User: Which surface of the target does this binder cover?

Reply: The target is a bacterial dinitrogenase iron-molybdenum cofactor biosynthesis domain-containing protein. The binder, a nanobody, lies along one of its strands and reaches nearby loops and a helix. All structures and changes in binding here are predictions, not measurements.

User: Both chains are numbered sequentially, without antibody numbering.

Target: MKICLPTEGKNGLSEVVHNHFGSAKYFTIYDTSLKLIEIIKNDNEHHEHGSCNPVGSISKYNIDAIMTNGMGRRAVQKLNDDGIKVYLLDGNTVNEAIKNFETNKLTELTSENACGGHGCH

Starting nanobody: QVQLQESGGGLVQPGGSLRLSCAASGLSIELSALSWYRQAPGKERELVATTSPVPDTTQYADSVKGRFTISRDNAKNTVSLQMNSLKPEDTAVYYCNLRGLRYGELEQYWGQGTQVTVSS

Structure prediction before any mutation:
């Protein structure tokens, strides 16, 4: 299972998670089967705020889930349509978020409980 | 090009100690899983110890638990194997192994090996 976390930098497990998936400078991808991580830059660094397809930066990595502190209903539905689950991010660092995931302490965002608009953070 | 170079092997008496080292070049080990394998003459290669960047992922073969310790030094880009209380059964060529992800694909690399001989 491959889980994508938005991060502020490239420091691996100790790195600080970012609150908003689409505006993260980096993504840290955790493979739960291999117990390995990979760090990628968000290709959208050259795009305007709130624009572009942040999912495009990770599409080739066959992601099963992402983590975020909030996401609009439309974005959640688009991810779910692509077979990608969305979880509420829990923890301040990548390591904390991974540990909370592995203990099954995560809340799934759905179109029913997601934010109704862009200001829902 | 990724390369792994082992060192620290040699001849030692039973009960003695050795420290193996593996220097990696061409890739940072910070995000990699690192392992030591060994192969005795006429036997299949076996896992001795493994560790990954994720905490609490260090594992040892039962035959070496409590005697061997794997460690990594990300600043020096090295992985080490401290071998204590060595037995003749530990005689083998020891290989360093590195596994990492690149574009979501597993990549694996091997060192050339270093001989460890435990003999009275």
């Amino acid at each position: 299972m491959k889980i994508c976390l938005p991060t502020e930098g490239k420091n691996g497990l100790s790195e600080v998670v970012h609150n908003h998936f689409g505006s993260a400078k980096y993504f840290t991808i955790y493979d739960t089967s291999l117990k390995l991580i990979e760090i990628i830059k968000n290709d959208n660094e050259h795009h305007e705020h709130g624009s572009c397809n942040p999912v495009g930066s990770i599409s080739k990595y066959n992601i099963d889930a992402i983590m975020t502190n909030g996401m609009g209903r439309r974005a959640v539905q688009k991810l779910n349509d692509d077979g990608i689950k969305v979880y509420l991010l829990d923890g301040n660092t990548v390591n904390e978020a991974i540990k909370n995931f592995e203990t099954n302490k995560l809340t799934e965002l759905t179109s029913e409980n997601a934010c109704g608009g862009h200001g829902c953070h | 090009q990724v390369q792994l170079q082992e060192s620290g092997g040699g001849l030692v008496q039973p009960g003695g100690s050795l420290r193996l080292s593996c220097a990696a070049s061409g890739l940072s080990i910070e995000l990699s899983a690192l392992s030591w394998y060994r192969q005795a003459p006429g036997k299949e290669r076996e896992l001795v110890a493994t560790t990954s960047p994720v905490p609490d992922t260090t594992q040892y073969a039962d035959s070496v638990k409590g005697r061997f310790t794997i460690s990594r030094d990300n600043a020096k880009n090295t992985v080490s194997l401290q071998m204590n209380s060595l037995k003749p059964e530990d005689t083998a060529v020891y290989y360093c192994n590195l596994r990492g992800l690149r574009y979501g694909e597993l990549e694996q690399y091997w060192g050339q090996g270093t001989q460890v001989t435990v003999s009275s």

In CDR3, Gly104 makes backbone hydrogen bonds to target Lys2 and Glu38. Is G104A predicted to be the better binder?

Reply: No, predicted far worse, with no reliable placement on the target. The added methyl may disturb this particular loop sequence, but the contacts cannot tell us.

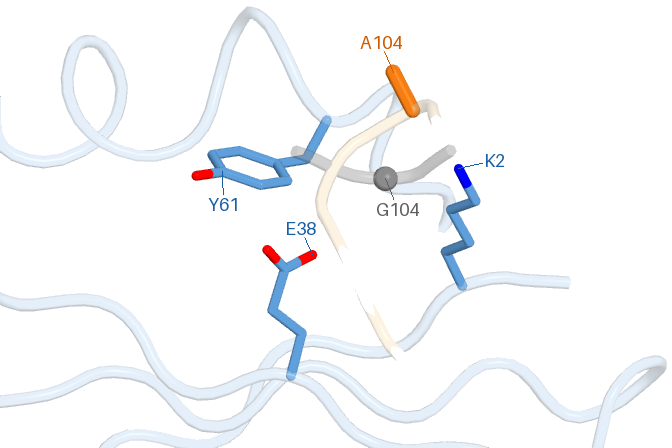
G104A overlaid on the earlier pose near Lys2, Glu38 and Tyr61, with the old side chain gray, the new orange and target residues blue. Only one of the repeated predictions is pictured each time, with dashes for its possible hydrogen bonds; the text counts only contacts that most of the models share.

User: Thr57 in CDR2 grazes target Lys35. Would T57S bind better or worse than the running best?

Reply: About the same, by prediction. Serine makes no lasting contact, suggesting that threonine's methyl contributes little. Thr57 stays.

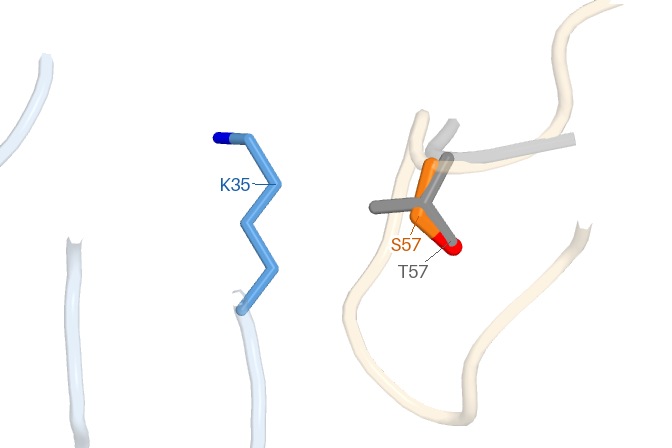
T57S beside target Lys35.

User: Arg102 in CDR3 only brushes target Glu38. Summarise the binding consequence of R102K.

Reply: Predicted binding is essentially unaltered. Lysine keeps the positive charge and the marginal contact, which may be why. Arg102 stays.

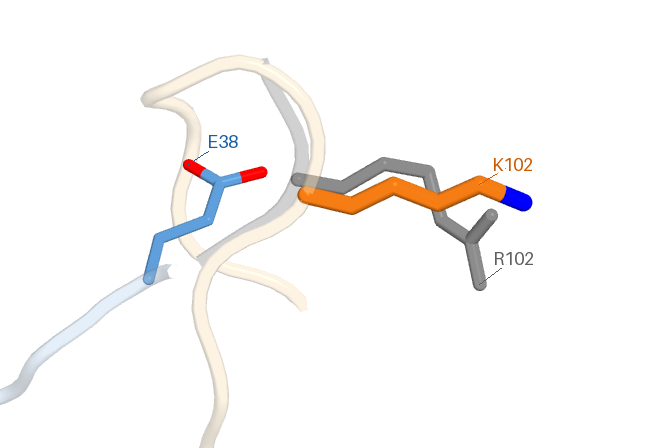
R102K beside target Glu38.

User: Leu31 in CDR1 rests against target Ile37 and Ile39. Is L31I predicted to be the better binder?

Reply: Yes, predicted better, and it becomes the running best. Ile31 keeps only Ile37, while binder Leu101 gains target Ile37 and binder Tyr103 gains target Lys60. CDR2 loses a hydrogen bond and some packing. The benefit may come from CDR3 settling differently.

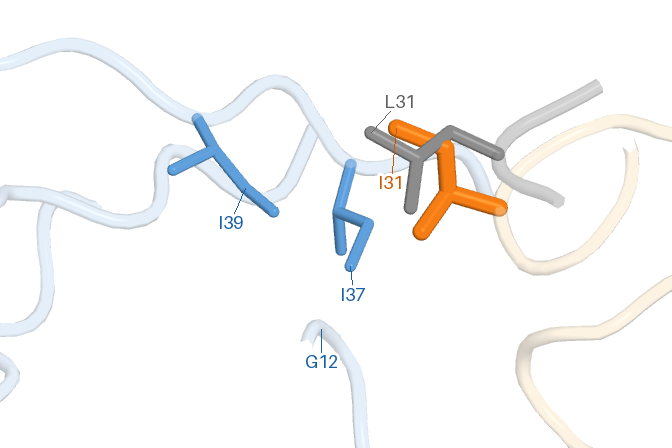
L31I near target Gly12, Ile37 and Ile39.

User: Binder Val54 contacts target Leu13, Tyr30 and Ile98, and binder Leu106 contacts Leu34. Tyr103 and Gly104 hydrogen-bond to the target, with Tyr103 also against Lys60 and Tyr61. Would V54T, Y103R, G104E and L106V together bind better or worse?

Reply: Far worse in the prediction, without a dependable binding position. Glu104 could crowd or repel target Glu38, and Thr54 brings a hydroxyl to a hydrophobic patch, but no single mutation can be blamed.

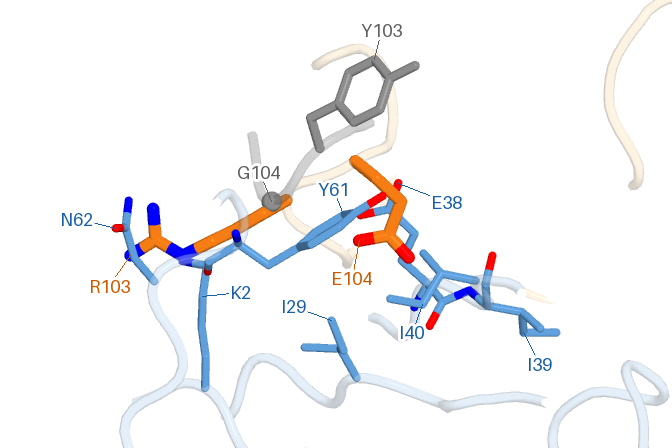
Y103R and G104E overlaid on the earlier pose near target Lys2, Glu38 and Tyr61.

User: Leu101 in CDR3 lies across target Leu36, Ile37 and Glu38. Summarise the consequence of L101N.

Reply: Predicted binding is greatly reduced, and the docking becomes uncertain. A polar amide probably cannot replace leucine's hydrophobic packing on this strand.

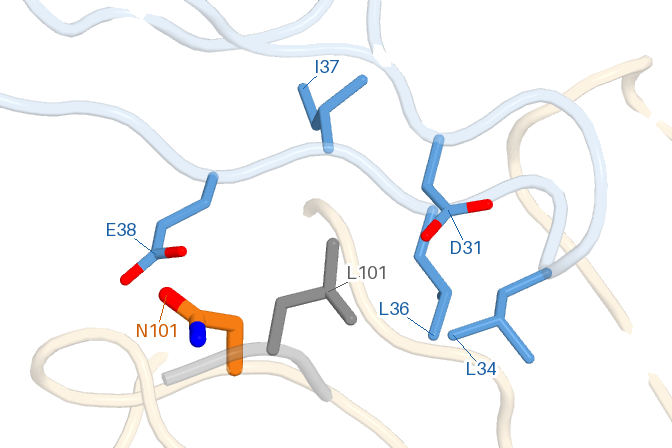
L101N overlaid on the earlier pose near target Leu36, Ile37 and Glu38.

User: Is L101R, replacing that same leucine on the strand, predicted to be the better binder?

Reply: No, predicted far worse, again with no trustworthy placement. Although target Asp31 and Glu38 are nearby, a long, charged side chain apparently fits this spot poorly.

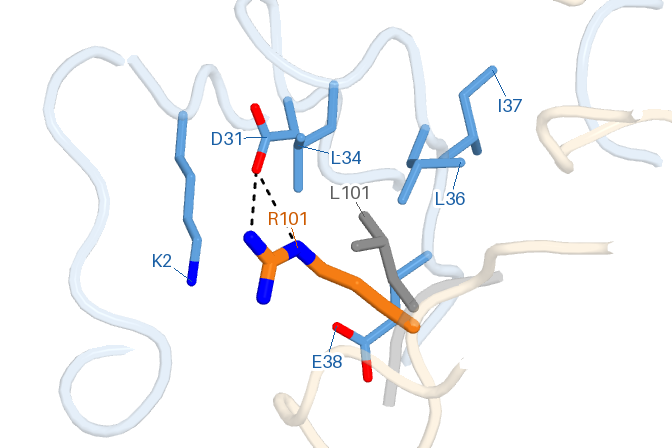
L101R near target Asp31, Leu36 and Glu38.

User: Binder Ile31 touches target Ile37, Pro53 in CDR2 skims Leu13, Lys35 and Leu36, and Leu101 and Gly104 hold the strand. Would I31L, P53Q, L101Y and G104E together bind better or worse?

Reply: Far worse, by prediction, and no convincing complex emerges. Losing Leu101 is a plausible cause, as is introducing Glu104, but their effects are not separated.

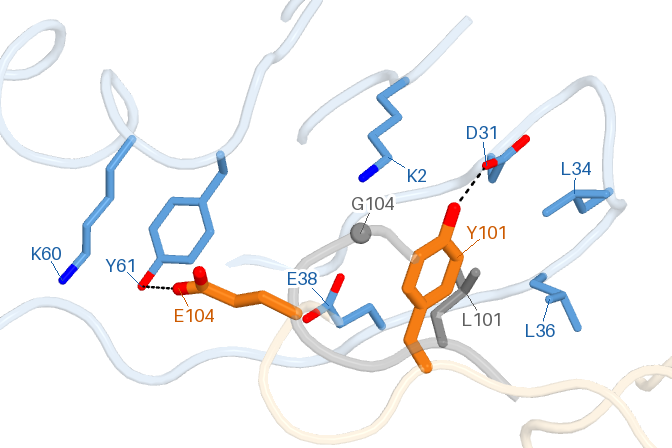
L101Y and G104E near target Lys2, Leu36, Glu38 and Tyr61.

User: Binder Tyr103 makes a backbone hydrogen bond to target Glu38 and leans on Lys60 and Tyr61. Summarise the consequence of Y103M.

Reply: Predicted binding is about unchanged. Methionine preserves all these contacts, so the aromatic ring seems dispensable. The running best keeps Tyr103.

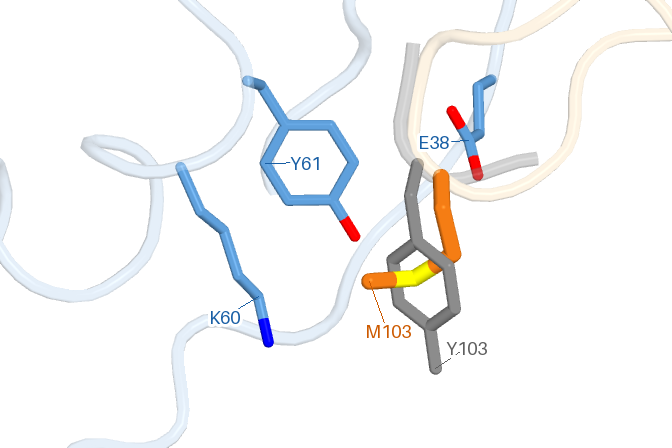
Y103M near target Glu38, Lys60 and Tyr61.

User: Besides those Tyr103 contacts, binder Pro53 and Arg99 graze target Leu36, and Arg102 grazes Glu38. Is the variant with P53V, R99S, R102P and Y103A predicted to be better?

Reply: No, predicted far worse, with its position unresolved. Proline might distort the CDR3 backbone that bonds to Glu38, though any of these mutations could contribute.

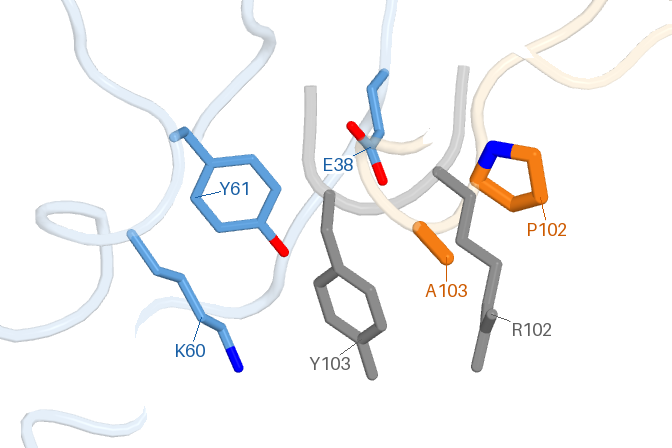
Y103A and R102P overlaid on the earlier pose near target Glu38, Lys60 and Tyr61.

User: Binder Ile31 meets target Ile37, Gly100 brushes Leu36, and Tyr103 and Gly104 bond to Glu38. Would I31L, G100F, Y103N and G104A together bind better or worse?

Reply: Better, by prediction, and all four carry forward. Leu31 regains target Ile39, Phe100 only grazes Leu36, and Asn103 keeps Glu38 and Tyr61. Ala104 retains both backbone hydrogen bonds and nestles against target Lys2, Ile29 and Tyr61, while binder Glu105 gains a salt bridge with Lys2.

G104A alone fared far worse in the starting design, so its effect appears to depend on the surrounding sequence. No one mutation can take the credit.

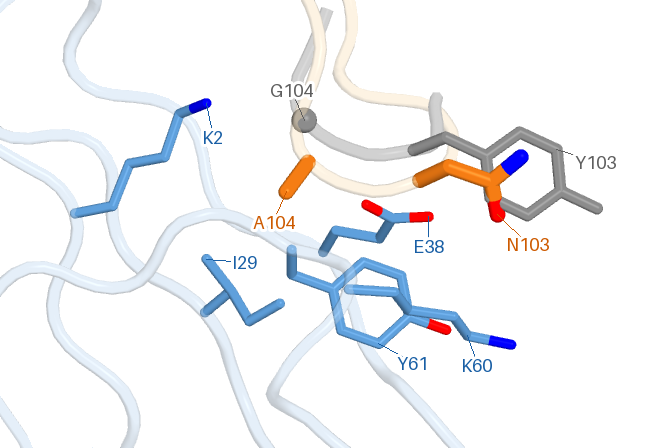
G104A and Y103N near target Lys2, Ile29, Glu38 and Tyr61.

User: Binder Pro53 now lightly touches target Leu13. Summarise the consequence of P53E.

Reply: Predicted binding is reduced. Glu53 packs against Leu13, but CDR3 loses contacts with target Ile29, Ile37 and Tyr61. A charge beside leucine, or the loss of proline's rigidity, may shift the binder.

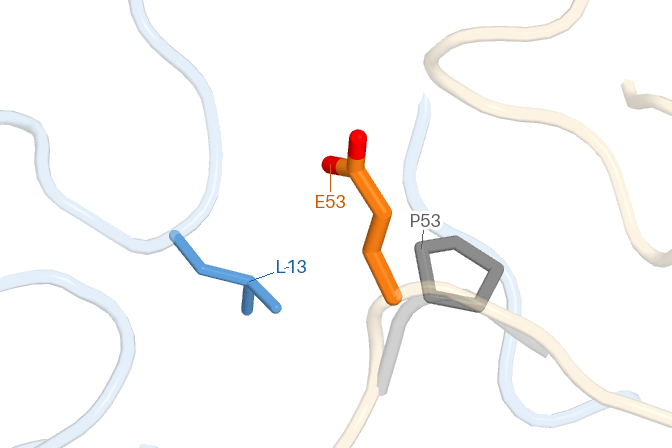
P53E beside target Leu13.

User: Pro55 in CDR2 sits against target Asn95, in a helix. Is P55L predicted to be the better binder?

Reply: Yes, predicted better, making it the running best. Leu55 contacts Ile98, Lys99 and Glu102 along that helix, while binder Pro53 gains packing on target Leu13 and Val54 on Leu36. Leucine's longer reach probably covers Ile98 and the carbon stems of the charged residues.

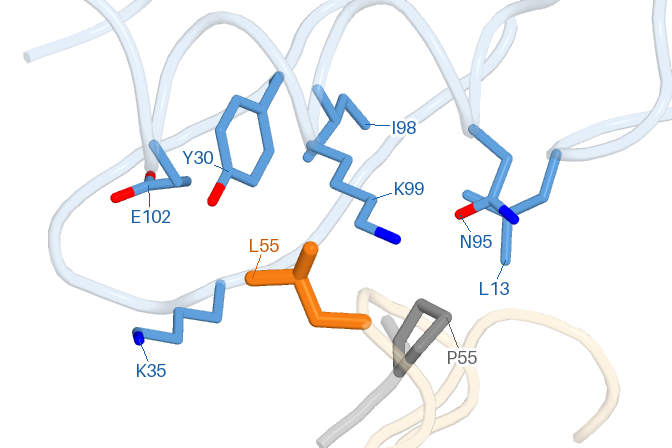
P55L near target Asn95, Ile98, Lys99 and Glu102.

User: Binder Ala104 bonds to target Lys2 and Glu38 and fits against Ile29 and Tyr61. Would A104Y bind better or worse?

Reply: Far worse, by prediction. Tyrosine keeps Glu38 and Tyr61 but loses Lys2 and Ile29, and CDR1 and CDR2 also shed contacts. The ring is probably too large for this space.

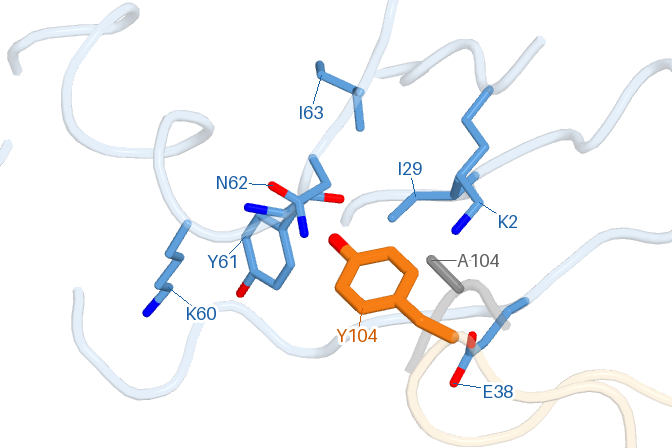
A104Y near target Lys2, Ile29, Glu38 and Tyr61.

User: Binder Leu101 still spans target Leu36, Ile37 and Glu38. Summarise the consequence of L101I.

Reply: Predicted binding is greatly reduced. Isoleucine trades target Ile37 for Leu34, binder Ala104 loses Lys2 and Ile29, and Val54 loses Ile37. Branching closer to the backbone may displace the loop, suggesting that shape matters as well as hydrophobicity.

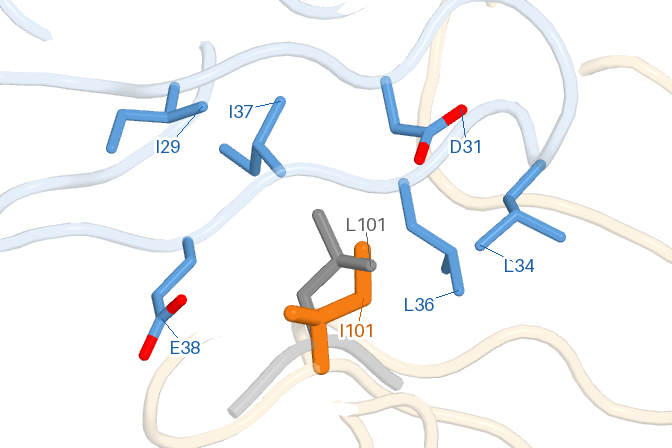
L101I near target Leu34, Leu36, Ile37 and Glu38.

User: Which design is best overall?

Reply: The one carrying P55L, G100F, Y103N and G104A, with Leu31 restored. It is predicted to bind far better than the start, with a confidently modelled interface.

Final nanobody: QVQLQESGGGLVQPGGSLRLSCAASGLSIELSALSWYRQAPGKERELVATTSPVLDTTQYADSVKGRFTISRDNAKNTVSLQMNSLKPEDTAVYYCNLRFLRNAELEQYWGQGTQVTVSS

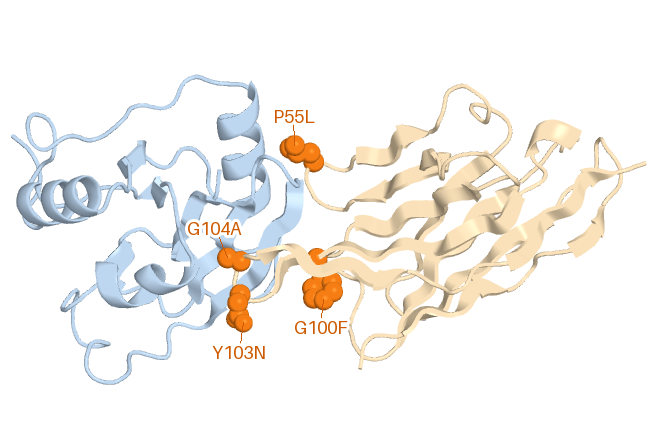
The final complex, with the target pale blue, the binder pale orange and side chains that differ from the start as orange spheres.

User: What does this target want from a binder?

Reply: The predictions favor hydrophobic cover of the target strand from Lys35 to Ile39, using leucine at binder position 101, valine at 54 and leucine or isoleucine at 31. They favor backbone hydrogen bonds from binder positions 103 and 104 to target Glu38, and from 104 to Lys2. Position 103 accepts varied side chains, whereas 104 suits a small one: glycine or, in the final sequence context, alanine. Around this core, binder Leu55 covers the helix at Ile98, Glu105 pairs with Lys2, and Leu106 meets Leu34.

They disfavor polar, charged or differently branched replacements for binder Leu101, a bulky ring at 104, and glutamate at 53.